# Substitutions in a minibinder against [ribosomal protein bS18]-alanine N-acetyltransferase

The starting design is a 75-residue minibinder that rests two helices and neighbouring loops against the target, a [ribosomal protein bS18]-alanine N-acetyltransferase from Eubacteriales. All complexes described here are modelled, and their binding outcomes are predicted rather than measured.

Target sequence: MTGMNSQNRIRYMTDEDVGDVCRIDAASFAKPWQQEEFIKAVHREDTIYLVADSGSAIVGFCGLWCSMEDADLCHIAVAPEQRSQGIATQLLGMAITECEHRGVKRILLEVRASNTAAIHCYHQMGFVQIGIRKKYYSQPKEDALLLEHQITNN

Starting design: MTLRIEFKDGRVFVDADDFFGDDYYEEGLLLFDALDYLKELVRSLDDDDEIVVEADGPDRNAFPLRRRLDRIRDQ

This is the structural model for those sequences.
């Protein structure tokens, strides 16, 4: 068991990470981004794209879009074989810290209503539900919960 | 007038036909290219103009894009 004494390094995504990130994205979402999208995201001033680096592999990533005092958590995924090891929490922790550094005051996201593991993780990180997008998702058709984290230190 | 934005097959299609004619929606753009293109257009919209964002199936970026455009329009 490699997780007992090891820590993932949470760091900014680079071009060299994008191949691994694309594989995790494709394993996690029905409509994965093309490599060019991640390359563009990495080089923008108005985004935060982070990876979880185990030292031997990229095991997760997240991406946020910042606009003034708001940010949208648009991407978060953990490699399937690495789930339930706190990697999403580690990514979110650094994402919140980096948002605070940029003067962001709130982070918004949508999540499938049935994704109880992700919702639990978001609640533990201080996100609260502020709305519902009825029948937002398809295959299967499902509501999305709109969650918000307010950054009170700004 | 209505500015229509569609997420399809990992690309963004912009229908600005009401504003510029048919040529503006025939090619799918990468997301950030679409956002950069749309920033200038949405600043010029009148209060009566509408922005419609649709996806062919779920797209995790549709609402974040719409929120970003609304913020730009309100500046």
């Amino acid at each position: 068991m490699t997780g007992m004494n090891s820590q993932n390094r949470i760091r900014y995504m680079t071009d060299e990470d994008v191949g691994d990130v694309c594989r995790i994205d494709a394993a996690s979402f029905a409509k994965p981004w093309q490599q060019e999208e991640f390359i563009k995201a990495v080089h923008r001033e108005d985004t935060i794209y982070l990876v979880a680096d185990s030292g031997s592999a990229i095991v997760g990533f997240c991406g946020l879009w910042c606009s003034m005092e708001d940010a949208d958590l648009c991407h978060i995924a953990v490699a399937p074989e690495q789930r339930s090891q706190g990697i999403a929490t580690q990514l979110l922790g650094m994402a919140i810290t980096e948002c605070e550094h940029r003067g962001v005051k709130r982070i918004l996201l949508e999540v499938r209503a049935s994704n109880t593991a992700a919702i639990h993780c978001y609640h533990q990180m201080g996100f609260v539900q502020i709305g519902i997008r009825k029948k937002y998702y398809s295959q299967p058709k499902e509501d999305a919960l709109l969650l918000e984290h307010q950054i009170t230190n700004n | 007038m209505t500015l229509r934005i569609e997420f399809k097959d990992g690309r963004v299609f912009v229908d600005a036909d009401d504003f510029f004619g048919d040529d503006y929606y025939e090619e799918g753009l990468l997301l950030f290219d679409a956002l950069d293109y749309l920033k200038e257009l949405v600043r010029s919209l009148d209060d009566d103009d509408e922005i419609v964002v649709e996806a062919d199936g779920p797209d995790r970026n549709a609402f974040p894009l719409r929120r970003r455009l609304d913020r730009i329009r309100d500046q």

Binder L31 and F32 in helix 1, with N61 in helix 2, cover the target's aromatic W33 and W65. Binder D33 and D36 pair with target K40 and R44, while binder R67 and R71 face the acidic patch of target D70, D72 and E110. Substitutions are always in the binder, and each design is compared with the template, the best design so far.

## D36->T and L65->F

With D36->T and L65->F, the ranking stays about the same. In helix 1, threonine gives up the salt bridge to target R44, which therefore appears dispensable. In helix 2, phenylalanine only grazes target W65, as leucine does. Neither substitution is kept.

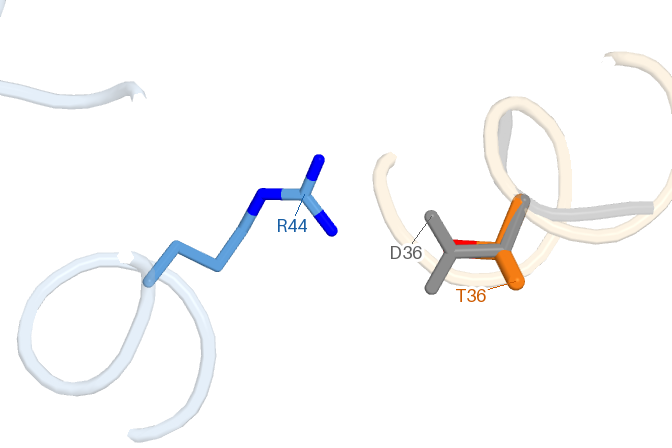
D36->T beside target R44, with the old side chain gray, the new one orange and target residues blue. Only one of the repeated predictions is pictured each time, with dashes for its possible hydrogen bonds; some don't hold up in repeat predictions, and the text doesn't count them.

## P64->A

P64->A leaves predicted binding essentially unchanged. This helix 2 proline lies against target W65, D72 and C74, whereas the smaller alanine reaches only W65. The ring's extra contacts seem to add little, though proline stays in the template.

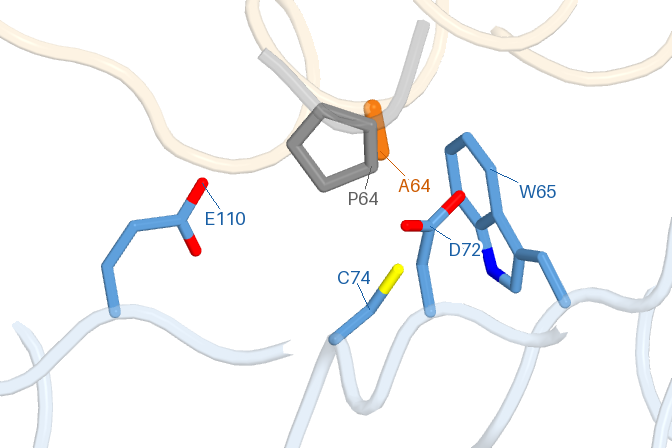
P64->A with target W65, D72, C74 and E110.

## L31->Y and P64->R

Combining L31->Y with P64->R makes the design far less likely to bind, by the model, and no reliable placement emerges. Both original residues touch target W65. Larger, more polar replacements may crowd that surface, but either could be responsible. The pair is discarded.

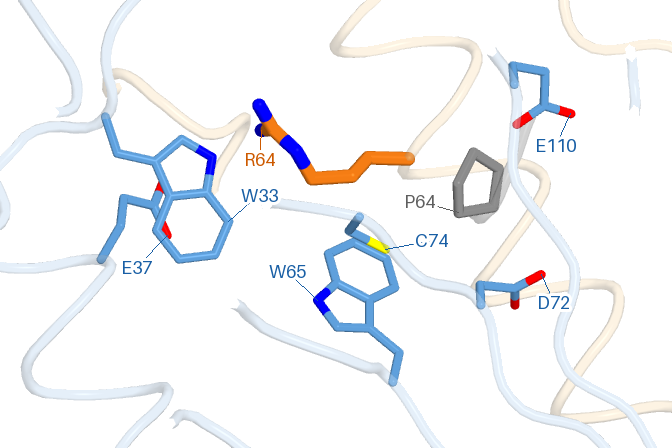
P64->R laid onto the template's pose, with target W33, E37, W65, D72, C74 and E110.

## D18->G and R68->I

With D18->G and R68->I, the modelled interface improves. Binder R68 in helix 2 pairs with target D46 but also sits near the like-charged target R44. Isoleucine removes both interactions, keeps contact with target S67 and adds target W65. Trading charge for nonpolar packing is a plausible cause, since loop position 18 has no lasting target contact, but the two are not tested separately. Both enter the template.

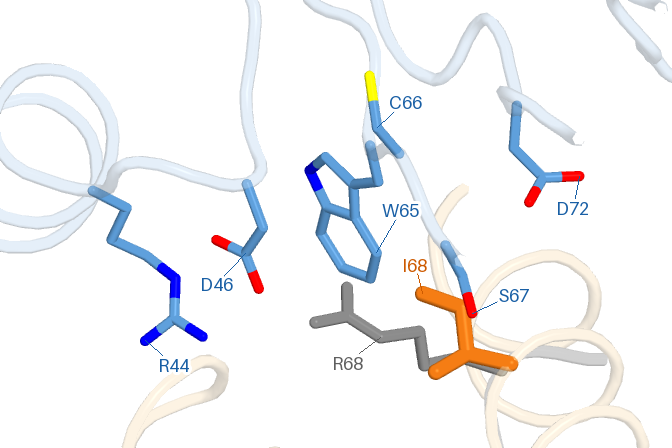
R68->I with target R44, D46, W65, C66, S67 and D72.

## N61->F

N61->F ranks level with the template. In helix 2, asparagine touches target W33 and W65 and hydrogen-bonds to W33. Phenylalanine loses that bond but extends to target C74 and H75, so gain and loss may cancel. The template is unchanged.

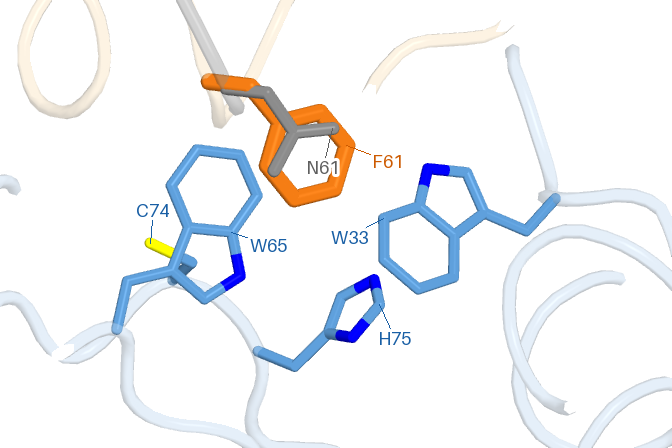
N61->F with target W33, W65, C74 and H75.

## D36->W, D56->S, F63->V and R67->M

Predicted binding is much weaker with D36->W, D56->S, F63->V and R67->M, and the model cannot place the binder with confidence. Methionine cannot make the salt bridges of binder R67 to target D72 and E110, and valine has less surface to offer target R133 and Y136. The other substitutions remove acids near target R44 and K31. The cause is unresolved, and all are dropped.

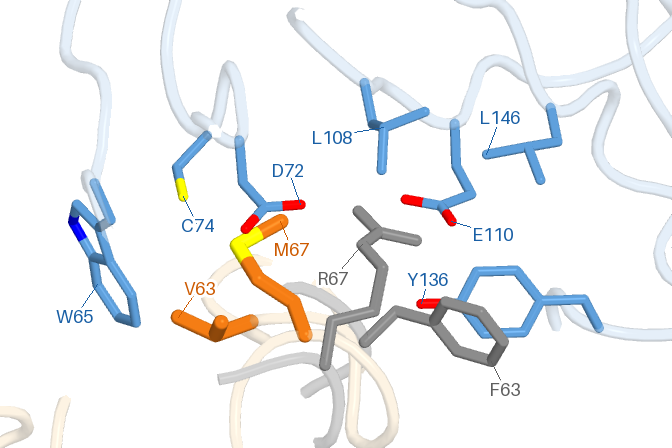
R67->M and F63->V laid onto the template's pose, with target W65, D72, C74, L108, E110, Y136 and L146.

## G57->T

G57->T makes no appreciable difference to the ranking. Either residue in this loop only brushes target K31 and S138, so the added side chain finds little to engage. Glycine remains.

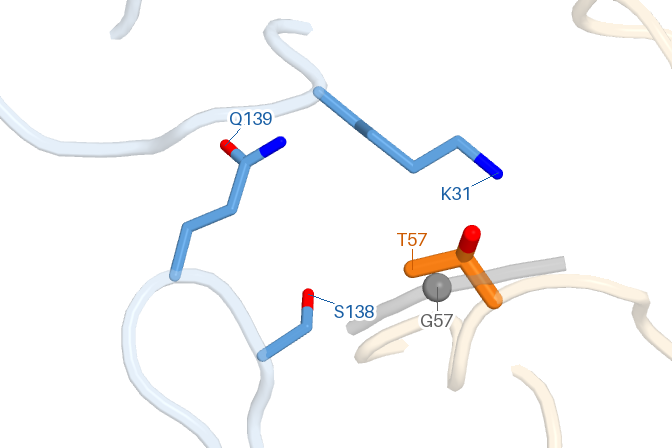
G57->T with target K31, S138 and Q139.

## D46->G, P64->A, I68->V and D74->N

The modelled interface holds steady under D46->G, P64->A, I68->V and D74->N. Binder positions 46 and 74 make no persistent target contact. Alanine loses target C74 and valine loses target W65, while binder R71 gains a hydrogen bond to target S67. Helix 2 apparently tolerates modest trimming here, but nothing is carried forward.

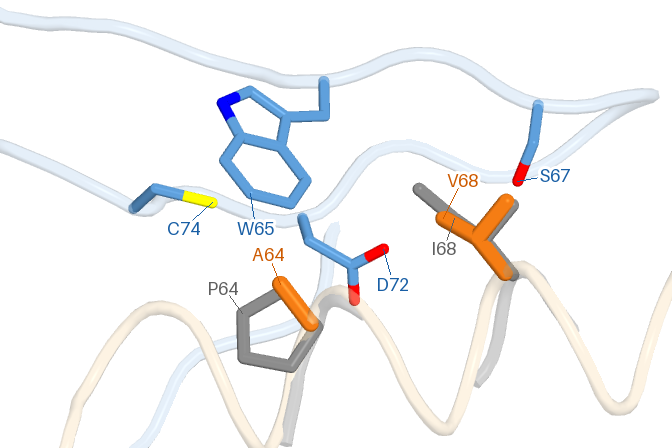
P64->A and I68->V with target W65, S67, D72 and C74.

## K39->L and R60->L

The design with K39->L and R60->L ranks lower. In helix 1, leucine exchanges lysine's position between target R44 and D46 for contact with target W65, which binder L31 and F32 no longer reach. In the loop, arginine's salt bridge to target D25, backbone hydrogen bond to target K31 and contacts with target F29 and H75 all disappear. Either disturbance could explain the decline, and neither substitution is retained.

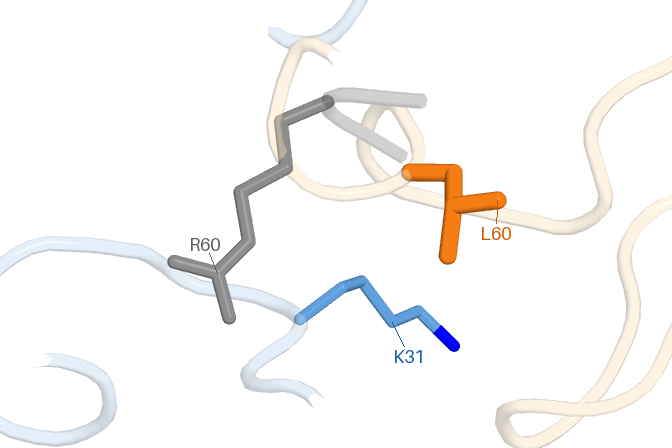
R60->L near target K31, with the old binder laid onto the new pose.

## F32->V, P58->E, R67->Y and R71->N

With F32->V, P58->E, R67->Y and R71->N, the modelled interface deteriorates sharply, leaving no dependable pose. Valine is probably too small to span target W33, A41, T47 and W65 as phenylalanine does. Helix 2 also loses both arginines facing the acidic patch, and a charge replaces the proline beside target S138. These effects cannot be separated, and the template stands.

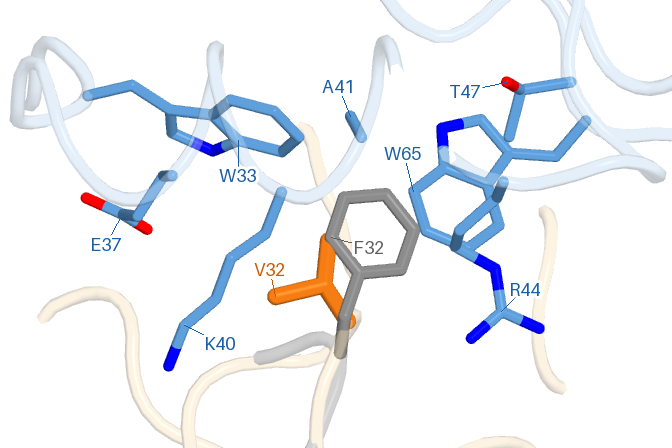
F32->V with target W33, E37, K40, A41, R44, T47 and W65.

## F63->N

By the model, F63->N is about as likely to bind as the template. Asparagine in helix 2 loses the ring's contact with target R133, but still touches target E110 and Y136 and hydrogen-bonds to the latter. A polar contact can apparently stand in for aromatic bulk here. Phenylalanine is retained.

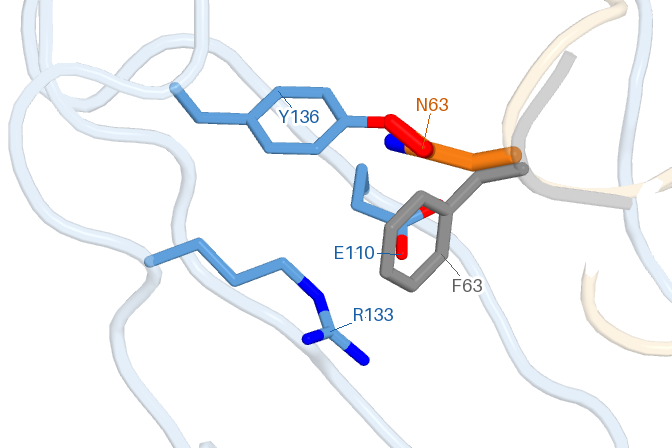
F63->N with target E110, R133 and Y136.

## G57->S

For G57->S, predicted binding is comparable to the template's. Like threonine, serine merely skims target K31 and S138, again suggesting a peripheral position. It is not adopted.

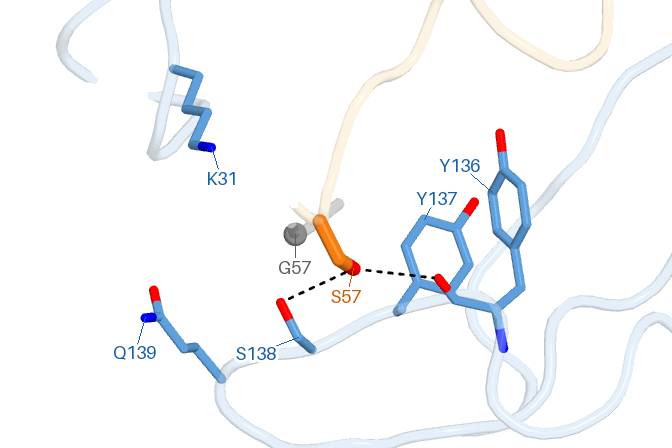
G57->S with target K31, Y136, Y137, S138 and Q139.

## L31->I

L31->I gives stronger predicted binding. Isoleucine in helix 1 preserves leucine's contacts with target W33 and W65, and adds packing and a backbone hydrogen bond with target E37. Since the two residues are isomers, the benefit probably comes from shape, with branching nearer the backbone fitting this surface better. I31 joins the template.

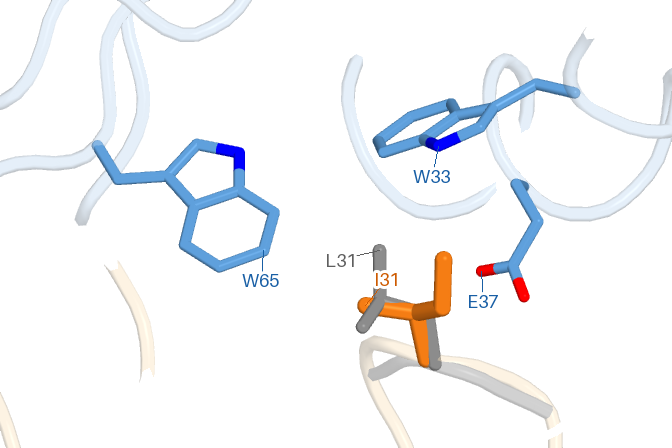
L31->I with target W33, E37 and W65.

## D36->E, R60->E, F63->L and P64->Q

Together, D36->E, R60->E, F63->L and P64->Q rank far lower, and the binder shifts. Binder E36 still pairs with target R44 but approaches the like-charged target D46. The reversed charge at position 60 leaves target D25 for target R112, leucine moves toward target Y137, and glutamine bonds to the backbone of target C74. Binder I31 loses target W65 and binder N61 loses target W33, suggesting that the new polar contacts do not repay the disrupted aromatic packing. The set is discarded.

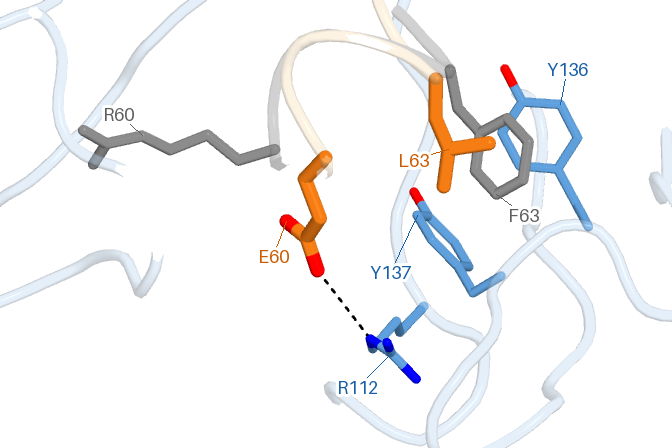
R60->E and F63->L with target R112, Y136 and Y137, the old binder laid onto the new pose.

## L30->K and P64->A

L30->K with P64->A has little effect on the ranking. Leucine in the loop lies along target E36, E37 and K40, whereas lysine concentrates on E37 and forms a salt bridge. Alanine again loses target C74, and binder I31 loses its backbone bond to target E37. The exchanges seem to balance, and the template stays.

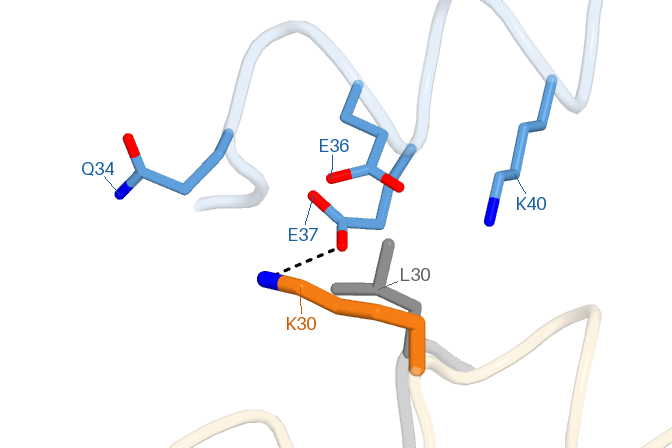
L30->K with target Q34, E36, E37 and K40.

## Y25->P, L30->K, R60->Q and N61->F

The design carrying Y25->P, L30->K, R60->Q and N61->F is more likely to bind, by the model. Loop position 25 makes no stable target contact, and lysine again pairs with target E37. Glutamine keeps only target F29 among arginine's partners, while phenylalanine covers target W33, W65, C74 and H75.

K30 and F61 each appeared earlier without benefit. Shortening residue 60 may help F61 settle against target H75, or proline may stiffen its loop, but no substitution can be credited alone. Binder I31 also loses its contacts with target E37, so these appear inessential. All four substitutions pass into the template.

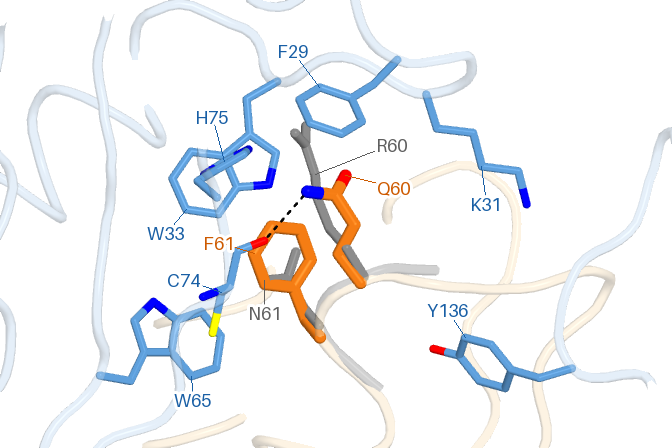
R60->Q and N61->F with target F29, K31, W33, W65, C74, H75 and Y136.

## D33->L and I72->F

D33->L with I72->F greatly weakens predicted binding, and the binder's position becomes uncertain. Leucine in helix 1 cannot form aspartate's salt bridge to target K40. Phenylalanine adds bulk in helix 2, where isoleucine scarcely reaches target M68. The lost charge pair is a plausible but unisolated cause, and both are rejected.

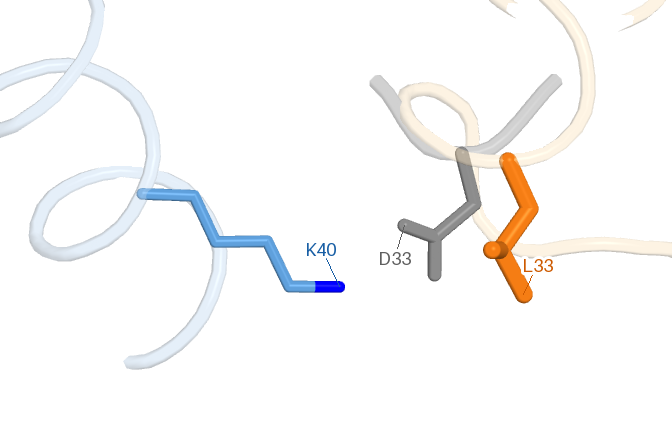
D33->L laid onto the template's pose, beside target K40.

## K30->R, D59->H, R67->P and I68->A

Under K30->R, D59->H, R67->P and I68->A, the modelled interface deteriorates severely and no convincing pose remains. Proline removes the salt bridges to target D72 and E110 and may break helix 2, while alanine offers less to target W65 and S67. Arginine preserves the charge near target E37, and histidine alters a residue whose backbone bonds to target Y136. Proline is the likeliest cause on chemical grounds alone. None is kept.

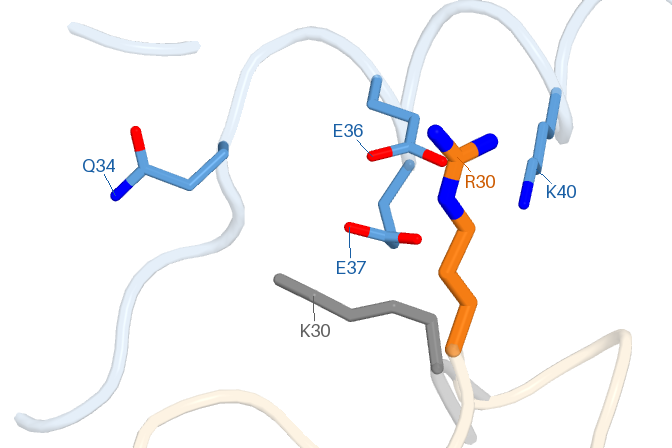
K30->R laid onto the template's pose, with target Q34, E36, E37 and K40.

## I72->Y

I72->Y ranks about equal to the template and is not adopted. Tyrosine makes fuller contact with target M68, and binder R71 gains a hydrogen bond to target S67, but binder L35 loses target W65. This tolerance of an aromatic ring points, indirectly, to D33->L as the costly partner of I72->F.

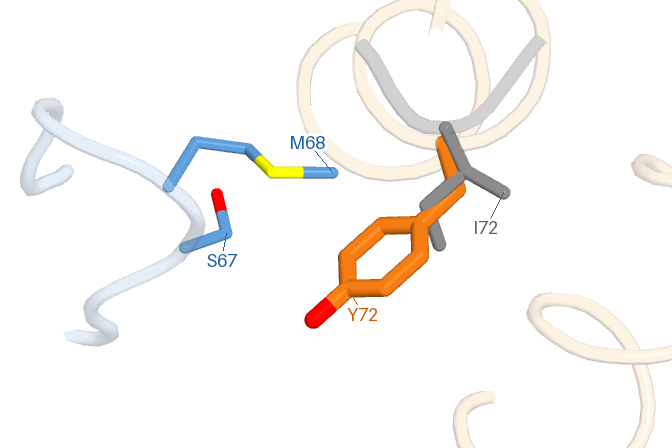
I72->Y with target S67 and M68.

## The final design and what the target wants

The best design carries D18->G, Y25->P, L30->K, L31->I, R60->Q, N61->F and R68->I. It ranks far higher than the start, and its interface is predicted with confidence.

Final design: MTLRIEFKDGRVFVDADGFFGDDYPEEGLKIFDALDYLKELVRSLDDDDEIVVEADGPDQFAFPLRRILDRIRDQ

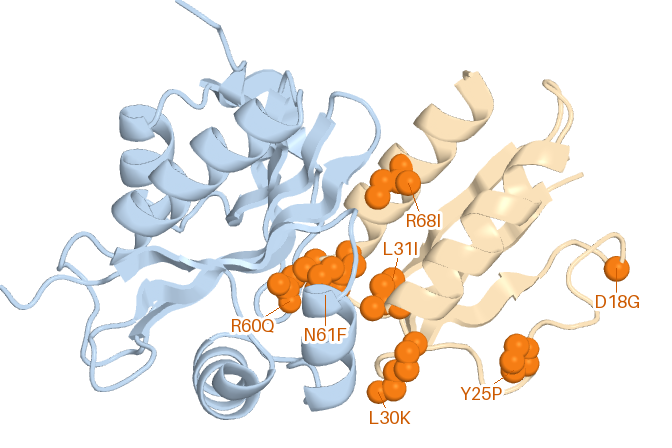
The final complex, with the target pale blue, the binder pale orange and side chains that differ from the start as orange spheres.

The predictions favor well-fitted nonpolar side chains over target W33 and W65, supplied by binder I31, F32, F61 and I68. Isoleucine at position 31 is the only gain traced to a single substitution. Around this core they favor complementary charges: binder D33 against target K40, and binder R67 and R71 against target D70, D72 and E110. Every design replacing one of these three charged residues ranks far lower, although each also carries other substitutions.

Binder positions 57, 63 and 72 accept some variation, as does position 36. Position 64 suits proline or alanine, and position 60 accepts glutamine in the final combination. The predictions argue, with the caution due to combined substitutions, against long polar residues at 64, an acid at 60, a smaller residue at 32 and proline in the middle of helix 2.